# Exploring a minibinder's interface with an oyster CARD protein

The target, a CARD domain-containing protein from *Crassostrea gigas*, or possibly one domain of it: MALQEVQRGYLFMLEHIHEEAQLFGYLCRVCEAPFCDDEKKDMRDGKGYFKKKELLKRLISKGENACKEFLEKFKGFQNLFSQFQNAVQSVTNAGLSVALYRI

The starting minibinder, 77 residues long: SKEAKRFILVAIRFAKKVLERLKKGYDSDYVKGYFDSAREVLKDVGIDFDEIRKGVNPYDYEDVKKLVKKLKKLLKQ

Modelled complex:
């Protein structure tokens, strides 16, 4: 399920999603949370972890369809998406609860 | 504490980004940003980054290097 996949890949996305500016912009649009240019610059330099956390919590709260829509776009960024899938599998194999459940 | 270890590893990588920036003639905003990110990721697993970094000058390479070692010790608890 797309929701579960997003939840399991939560930590990976917190660390890496800003590395693809177009994908991060799409996340903002799906979450209806526009960012100004200053915020985008801050995220490039490791700032904005709180903003990424807020966005991902909002995506998850929007449910399965929003997560599915986001992951369809994410698939187009093949290198990062492949790494995301590896991270999701690693969480699954370890039997870990997704840290996002602690919101 | 398997979940916490994954978050601690991310925090370690953020602190290592600070080390990289200190070697390359950094902009102070970059150092601050990665320290803030390390704080927030550890907060997600109930670890007080500010207590661990107590006395660390984030613009001093040797201080941050010691901080990375302290964070790595958390992986062994």
């Amino acid at each position: 399920m797309a929701l579960q996949e997003v939840q399991r890949g939560y930590l990976f996305m917190l660390e890496h999603i800003h590395e693809e500016a177009q994908l991060f912009g799409y996340l903002c649009r799906v979450c209806e949370a526009p960012f100004c240019d200053d915020e985008k610059k801050d995220m490039r330099d490791g700032k904005g972890y709180f903003k990424k956390k807020e966005l991902l919590k909002r995506l998850i709260s929007k449910g399965e369809n929003a997560c599915k829509e986001f992951l369809e776009k994410f698939k187009g960024f093949q290198n990062l998406f492949s790494q995301f899938q590896n991270a999701v599998q690693s969480v699954t194999n370890a039997g870990l609860s997704v840290a996002l459940y602690r919101i | 504490s398997k979940e916490a270890k994954r978050f601690i590893l991310v925090a370690i990588r953020f602190a290592k980004k600070v080390l990289e920036r200190l070697k390359k003639g950094y902009d102070s905003d970059y150092v601050k940003g990665y320290f803030d990110s390390a704080r927030e990721v550890l907060k997600d697993v109930g670890i007080d980054f500010d207590e661990i970094r107590k006395g660390v000058n984030p613009y001093d390479y040797e201080d941050v290097k010691k901080l990375v070692k302290k964070l790595k010790k958390l992986l062994k608890q």

The binder's first helix runs from target Leu96 past Leu11 to Glu15. Its second helix lies against target Asp45, Gly46 and Lys53, and both helices meet target Tyr49. All structures and binding effects here come from computation, not experiment. Each step swaps residues in the working design, the best one so far.

## F14G

Binder Phe14, in the first helix, rests against target Glu15 and Tyr49. Does a swap to glycine leave binding increased, decreased or unchanged?

Predicted binding decreases, and no reliable pose emerges. Glycine removes the ring and tends to loosen helices, either of which could explain the loss.

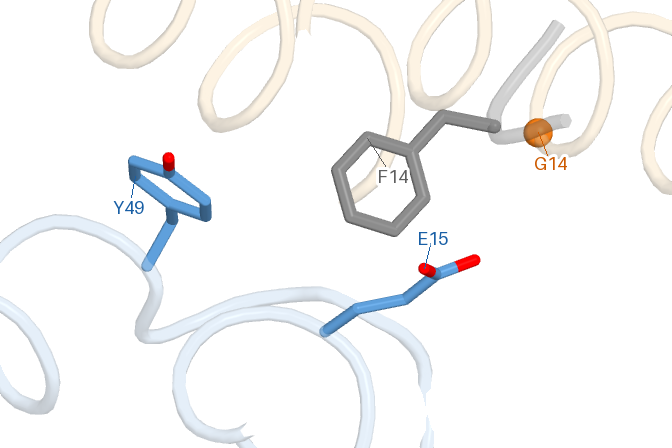
F14G laid onto the earlier pose near target Glu15 and Tyr49, with the old side chain gray, the new orange and target residues blue. Each close-up shows one of several predicted models, with close polar atoms joined by dashes; the text goes by what most predictions agree on, which may be fewer bonds.

## E3H and D44S

Binder Glu3 touches target Leu96 and hydrogen-bonds to the Ser97 backbone. In the second helix, binder Asp44 hydrogen-bonds to target Tyr49 and forms a salt bridge with Lys53. How would histidine and serine fare in their places?

Likely worse. The complex cannot be modelled with confidence. Serine cannot keep the salt bridge, but either swap may be responsible.

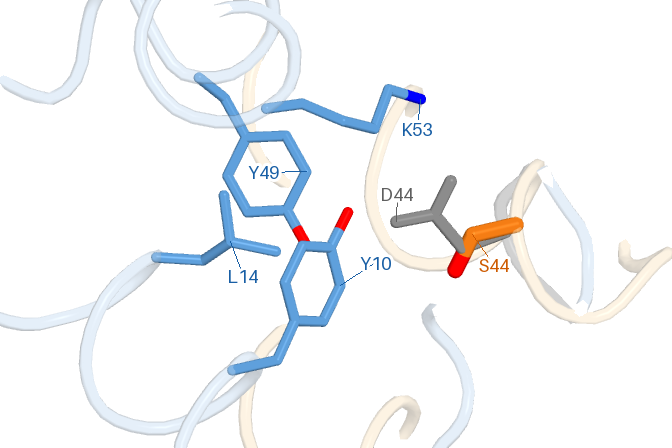
D44S laid onto the earlier pose, near target Tyr49 and Lys53.

## R6K

Binder Arg6, in the first helix, hydrogen-bonds to target Ser90 and leans on Leu96. With lysine here, should the design keep, gain or lose binding?

It is expected to lose binding, and its placement is uncertain. Lysine is also positive, so charge alone seems insufficient at this position.

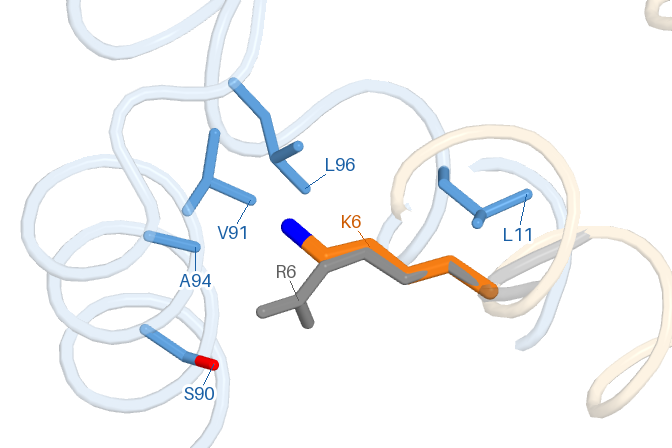
R6K laid onto the earlier pose, near target Leu11, Ser90 and Leu96.

## F7A and E40W

Binder Phe7 contacts target Leu11 from the first helix, while binder Glu40 meets target Tyr49 from the second. Is there any benefit from alanine at 7 and tryptophan at 40?

None: the pair is a predicted liability, with no dependable pose. Alanine may leave a hydrophobic gap, or tryptophan may crowd its neighbours. The starting sequence remains the working design.

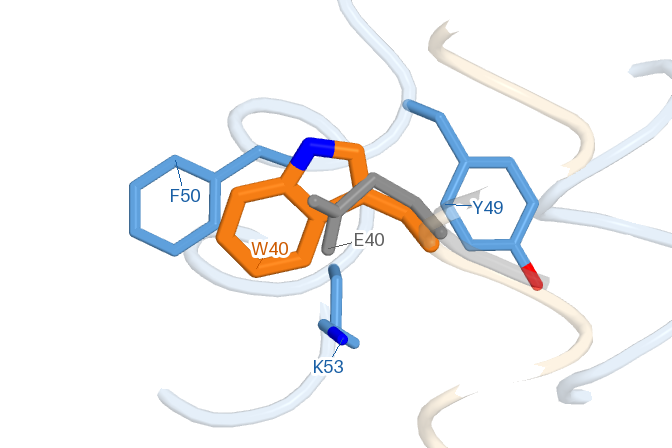
E40W laid onto the earlier pose, near target Tyr49, Phe50 and Lys53.

## K2R and F7Y

Binder Lys2 lies against target Leu96, and binder Phe7 against target Leu11. Do arginine and tyrosine raise binding, lower it or leave it alone?

They raise predicted binding, and both enter the working design. Binder Arg2 only grazes target Ala94 and Leu96, while binder Tyr7 keeps the Leu11 contact. Binder Arg6 now reaches target Leu11 too, but gives up hydrogen bonding to Ser90. These changes do not clearly explain the gain.

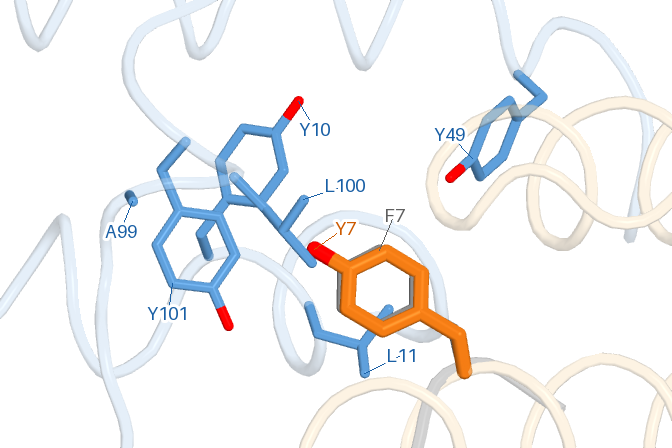
F7Y among target Tyr10, Leu11 and Leu100.

## R6Q

Binder Arg6 now sits against target Leu11 and Leu96. Were it glutamine, how would the binder compare with the working design?

Likely far better, and the swap is carried forward. Gln6 still touches target Leu96, and binder Tyr7 gains a hydrogen bond to the backbone of target Leu100. The shorter, neutral side chain may let its neighbour settle more closely against the target.

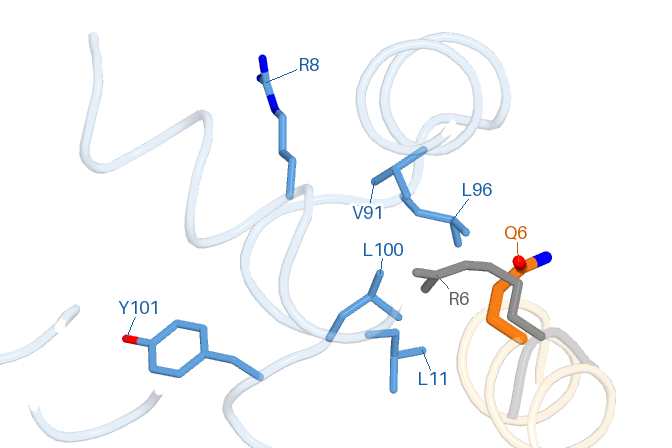
R6Q among target Leu11, Leu96 and Leu100.

## V41T

Binder Val41, in the second helix, presses against target Tyr49. Would the similarly shaped threonine keep, gain or lose binding?

A large loss is predicted, although Thr41 retains the contact and adds a hydrogen bond to target Tyr49. Taking a hydroxyl out of water may cost more than the new bond repays.

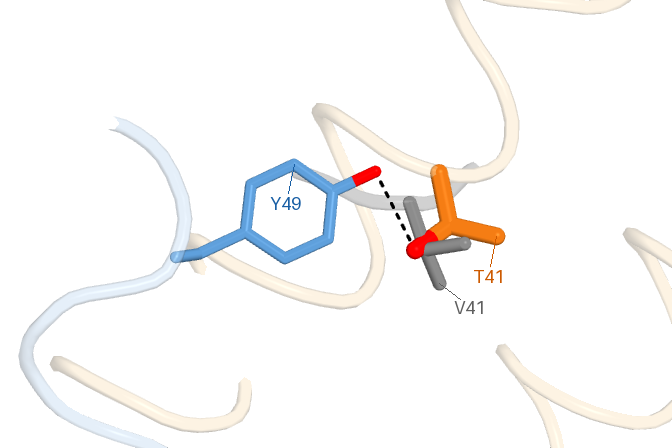
V41T beside target Tyr49.

## D29E and G33N

In the second helix, binder Asp29 forms a salt bridge with target Lys47, close to the like-charged Asp45. Binder Gly33 skims target Asp45, Gly46 and Lys47. Do glutamate at 29 and asparagine at 33 bring any benefit?

No, they are a large predicted liability. Binder Asn33 hydrogen-bonds to the target's Asp45 backbone and contacts Gly46 and Lys47, but binder Glu29 has no lasting partner. The lost salt bridge may outweigh the additions.

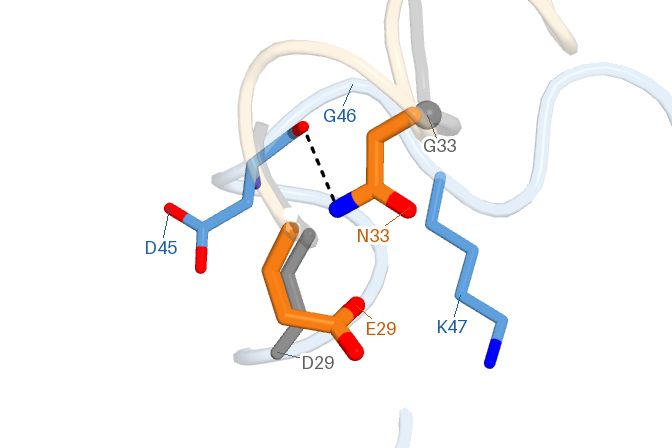
D29E and G33N beside target Asp45, Gly46 and Lys47.

## D29Y and Y34L

Binder Asp29 pairs with target Lys47, and nearby binder Tyr34 covers target Asp45 and Gly46. With tyrosine at 29 and leucine at 34, does binding rise, fall or hold?

Computed binding falls sharply. Tyr29 merely brushes target Lys47, and Leu34 hardly reaches target Gly46. Giving up both a charge pair and a broad ring contact probably loosens this end of the helix.

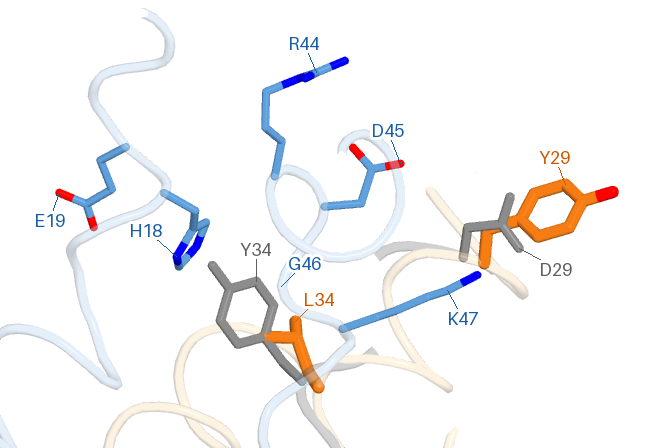
D29Y and Y34L near target Asp45, Gly46 and Lys47.

## R2Q and Q6N

Binder Arg2 and Gln6 both touch target Leu96, and Arg2 hydrogen-bonds to the backbone of target Ala94. How would the binder fare with glutamine at 2 and asparagine at 6?

Likely far worse. Gln2 keeps only the Leu96 contact, Asn6 scarcely reaches target Leu11 and Leu96, and binder Tyr7 loses its hydrogen bond to target Leu100. The shorter side chains may no longer support that arrangement.

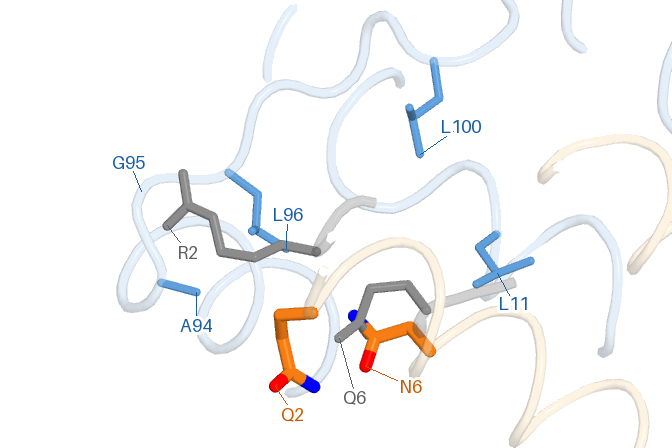
R2Q and Q6N near target Leu11, Ala94, Leu96 and Leu100.

## Y30W

Binder Tyr30, in the second helix, makes only glancing contact with target Asp45. Is tryptophan expected to keep, gain or lose binding?

It is likely to lose binding. Trp30 lies against target Arg44 and Asp45 and hydrogen-bonds to the latter, so the contacts do not explain the result.

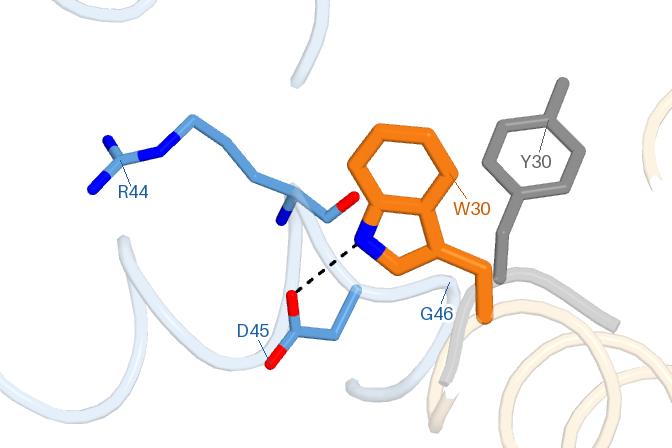
Y30W beside target Arg44, Asp45 and Gly46.

## Y34R and V41L

Binder Tyr34 rests on target Asp45 and Gly46, and binder Val41 on target Tyr49. Is anything gained with arginine at 34 and leucine at 41?

No, predicted binding is far weaker. Leu41 still meets target Tyr49, but Arg34 finds no stable contact. Binder Gln6 also leaves target Leu96, and binder Asp44 loses its hydrogen bond to Tyr49, suggesting a disturbed fit along both helices.

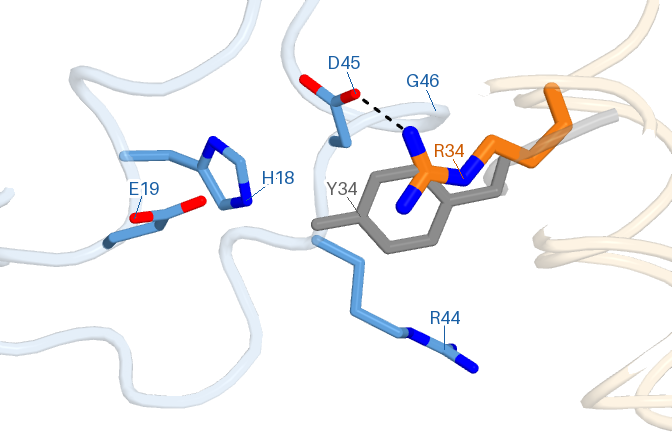
Y34R near target His18, Glu19, Asp45 and Gly46.

## Y7F and V10H

Binder Tyr7 nestles among target Leu11, Leu100 and Ile103, hydrogen-bonding to the Leu100 backbone. One turn along, binder Val10 touches target Glu15. With phenylalanine at 7 and histidine at 10, is binding increased, decreased or unchanged?

It is predicted to decrease greatly, with no trustworthy pose. Phenylalanine lacks the bonding hydroxyl, and histidine is bulkier and more polar than valine. Either could matter.

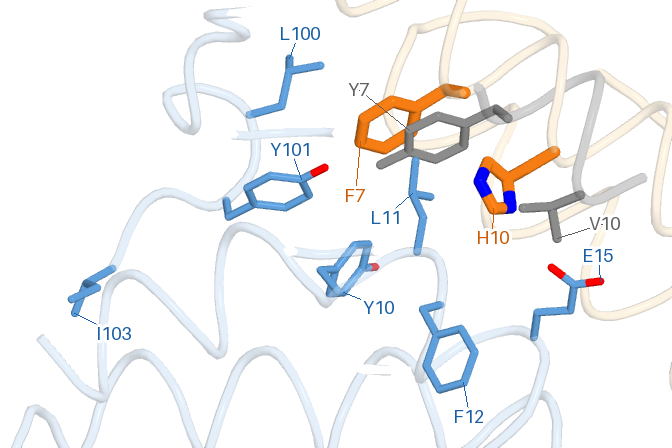
Y7F and V10H near target Leu11, Glu15, Leu100 and Ile103.

## R13K and F14Y

In the first helix, binder Arg13 forms a salt bridge with target Glu15, while binder Phe14 spans target Glu15 and Tyr49. How would their close relatives, lysine and tyrosine, fare?

Likely far worse, and the binder cannot be placed reliably. Lysine may miss arginine's bonding geometry, or tyrosine's hydroxyl may lack room.

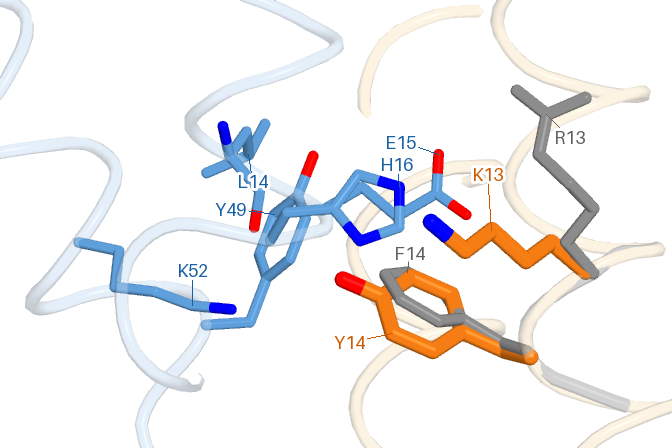
R13K and F14Y laid onto the earlier pose, near target Glu15 and Tyr49.

## Q6F and Y7F

Binder Gln6 touches target Leu96, and binder Tyr7 hydrogen-bonds to target Leu100. Would phenylalanine at both positions keep, gain or lose binding?

A large loss is expected. The pose shifts: Phe6 meets target Ser90, Val91, Ala94 and Leu96, while Phe7 meets target Leu11, Leu96 and Leu100 without the hydrogen bond. Binder Lys17 and Asp29 gain contacts, but binder Glu3 and Tyr34 lose some. The extra hydrophobic contact apparently cannot make up for the earlier fit.

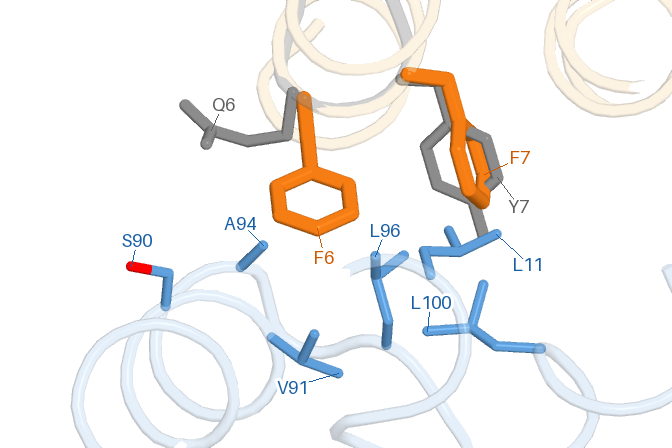
Q6F and Y7F near target Leu11, Val91, Leu96 and Leu100, with the old binder laid onto the new pose.

## E3D

Binder Glu3, early in the first helix, lies across target Leu96 and Leu100. Does the shorter aspartate offer any benefit?

None: it is a large predicted liability. Asp3 only grazes target Leu96, and binder Tyr7 loses its packing against target Leu100. Glutamate's extra carbon probably helps it reach this nonpolar patch.

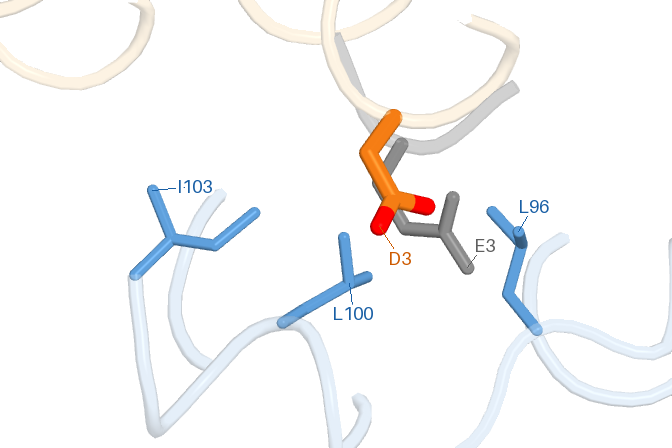
E3D beside target Leu96, Leu100 and Ile103.

## K17A

Binder Lys17, further along that helix, just brushes target Glu19. Does alanine raise binding, lower it or make no difference?

It lowers predicted binding greatly. Ala17 makes no lasting contact, and binder Tyr7 again loses its packing against target Leu100. Opposite charges attract at a distance, which may help position the helix, though so faint a contact hardly explains the size of the loss.

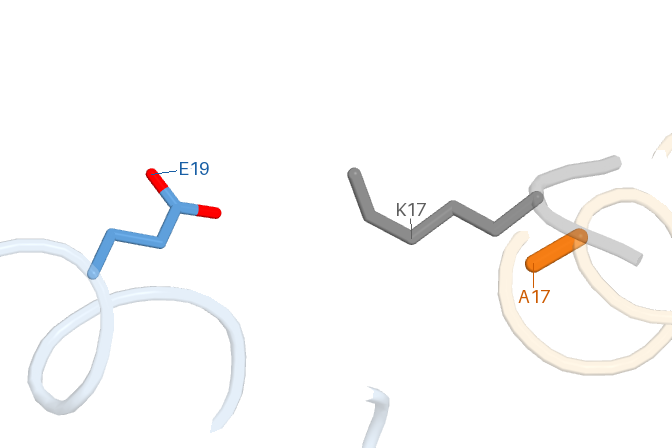
K17A beside target Glu19.

## R2F and E3V

The working design still carries K2R, R6Q and F7Y. Its Arg2 hydrogen-bonds to target Ala94 and touches Leu96, and its Glu3 rests on target Leu96 and Leu100. How would it fare with phenylalanine at 2 and valine at 3?

Likely better, and both swaps are kept. Phe2 lies against target Ala94 and Leu96, and Val3 against target Ala99, Leu100 and Ile103, although binder Gln6 loses its Leu96 contact. Nonpolar side chains plausibly suit this patch better than charged ones, but neither swap can be credited alone.

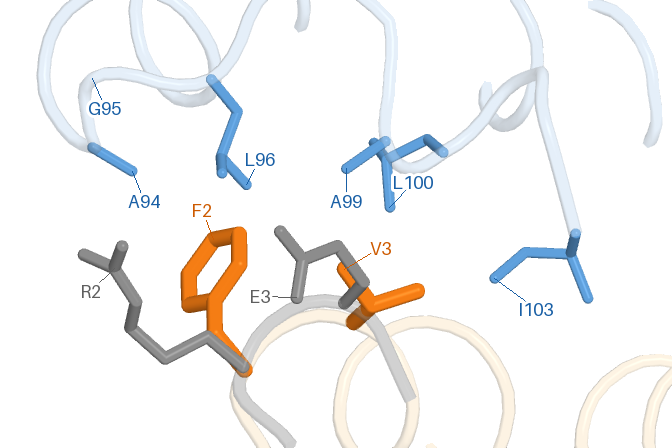
R2F and E3V among target Ala94, Leu96, Ala99, Leu100 and Ile103.

## The resulting design

The best design overall carries K2F, E3V, R6Q and F7Y relative to the start. It is predicted to bind far better, with a confidently modelled interface.

Its sequence: SFVAKQYILVAIRFAKKVLERLKKGYDSDYVKGYFDSAREVLKDVGIDFDEIRKGVNPYDYEDVKKLVKKLKKLLKQ

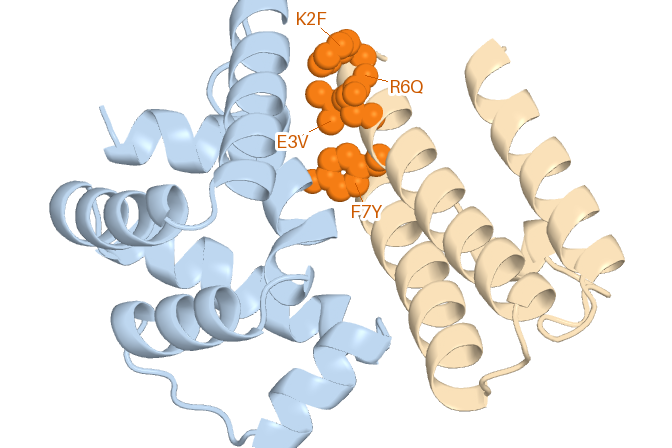
The whole final complex, with the target pale blue, the binder pale orange and side chains that differ from the start as orange spheres.

## What this target wants from a binder

The predictions favor nonpolar side chains at binder positions 2 and 3, against the target's patch from Ala94 to Ile103. Next to them they favor Tyr7, whose ring meets target Leu11, Leu100 and Ile103 while it hydrogen-bonds to the Leu100 backbone. Glutamine is preferred at binder position 6, perhaps for accommodating that tyrosine.

In the middle, they favor keeping binder Val10, Phe14 and Val41 nonpolar along target Leu11, Glu15 and Tyr49, with binder Glu40 flanking Tyr49. Around these, binder Arg13, Lys17, Asp29 and Asp44 form salt bridges with target Glu15, Glu19, Lys47 and Lys53, respectively. Binder Tyr34 covers target Asp45 and Gly46 and hydrogen-bonds to His18, while binder Ser37 bonds to the target's Gly46 backbone. Several of these preferences rest only on paired swaps or modelled contacts.

The predictions disfavor aspartate at binder position 3, lysine at 6, glycine at 14, alanine at 17, tryptophan at 30 and threonine at 41. Chemically conservative swaps can be costly against this target, and an added contact or hydrogen bond does not by itself improve predicted binding.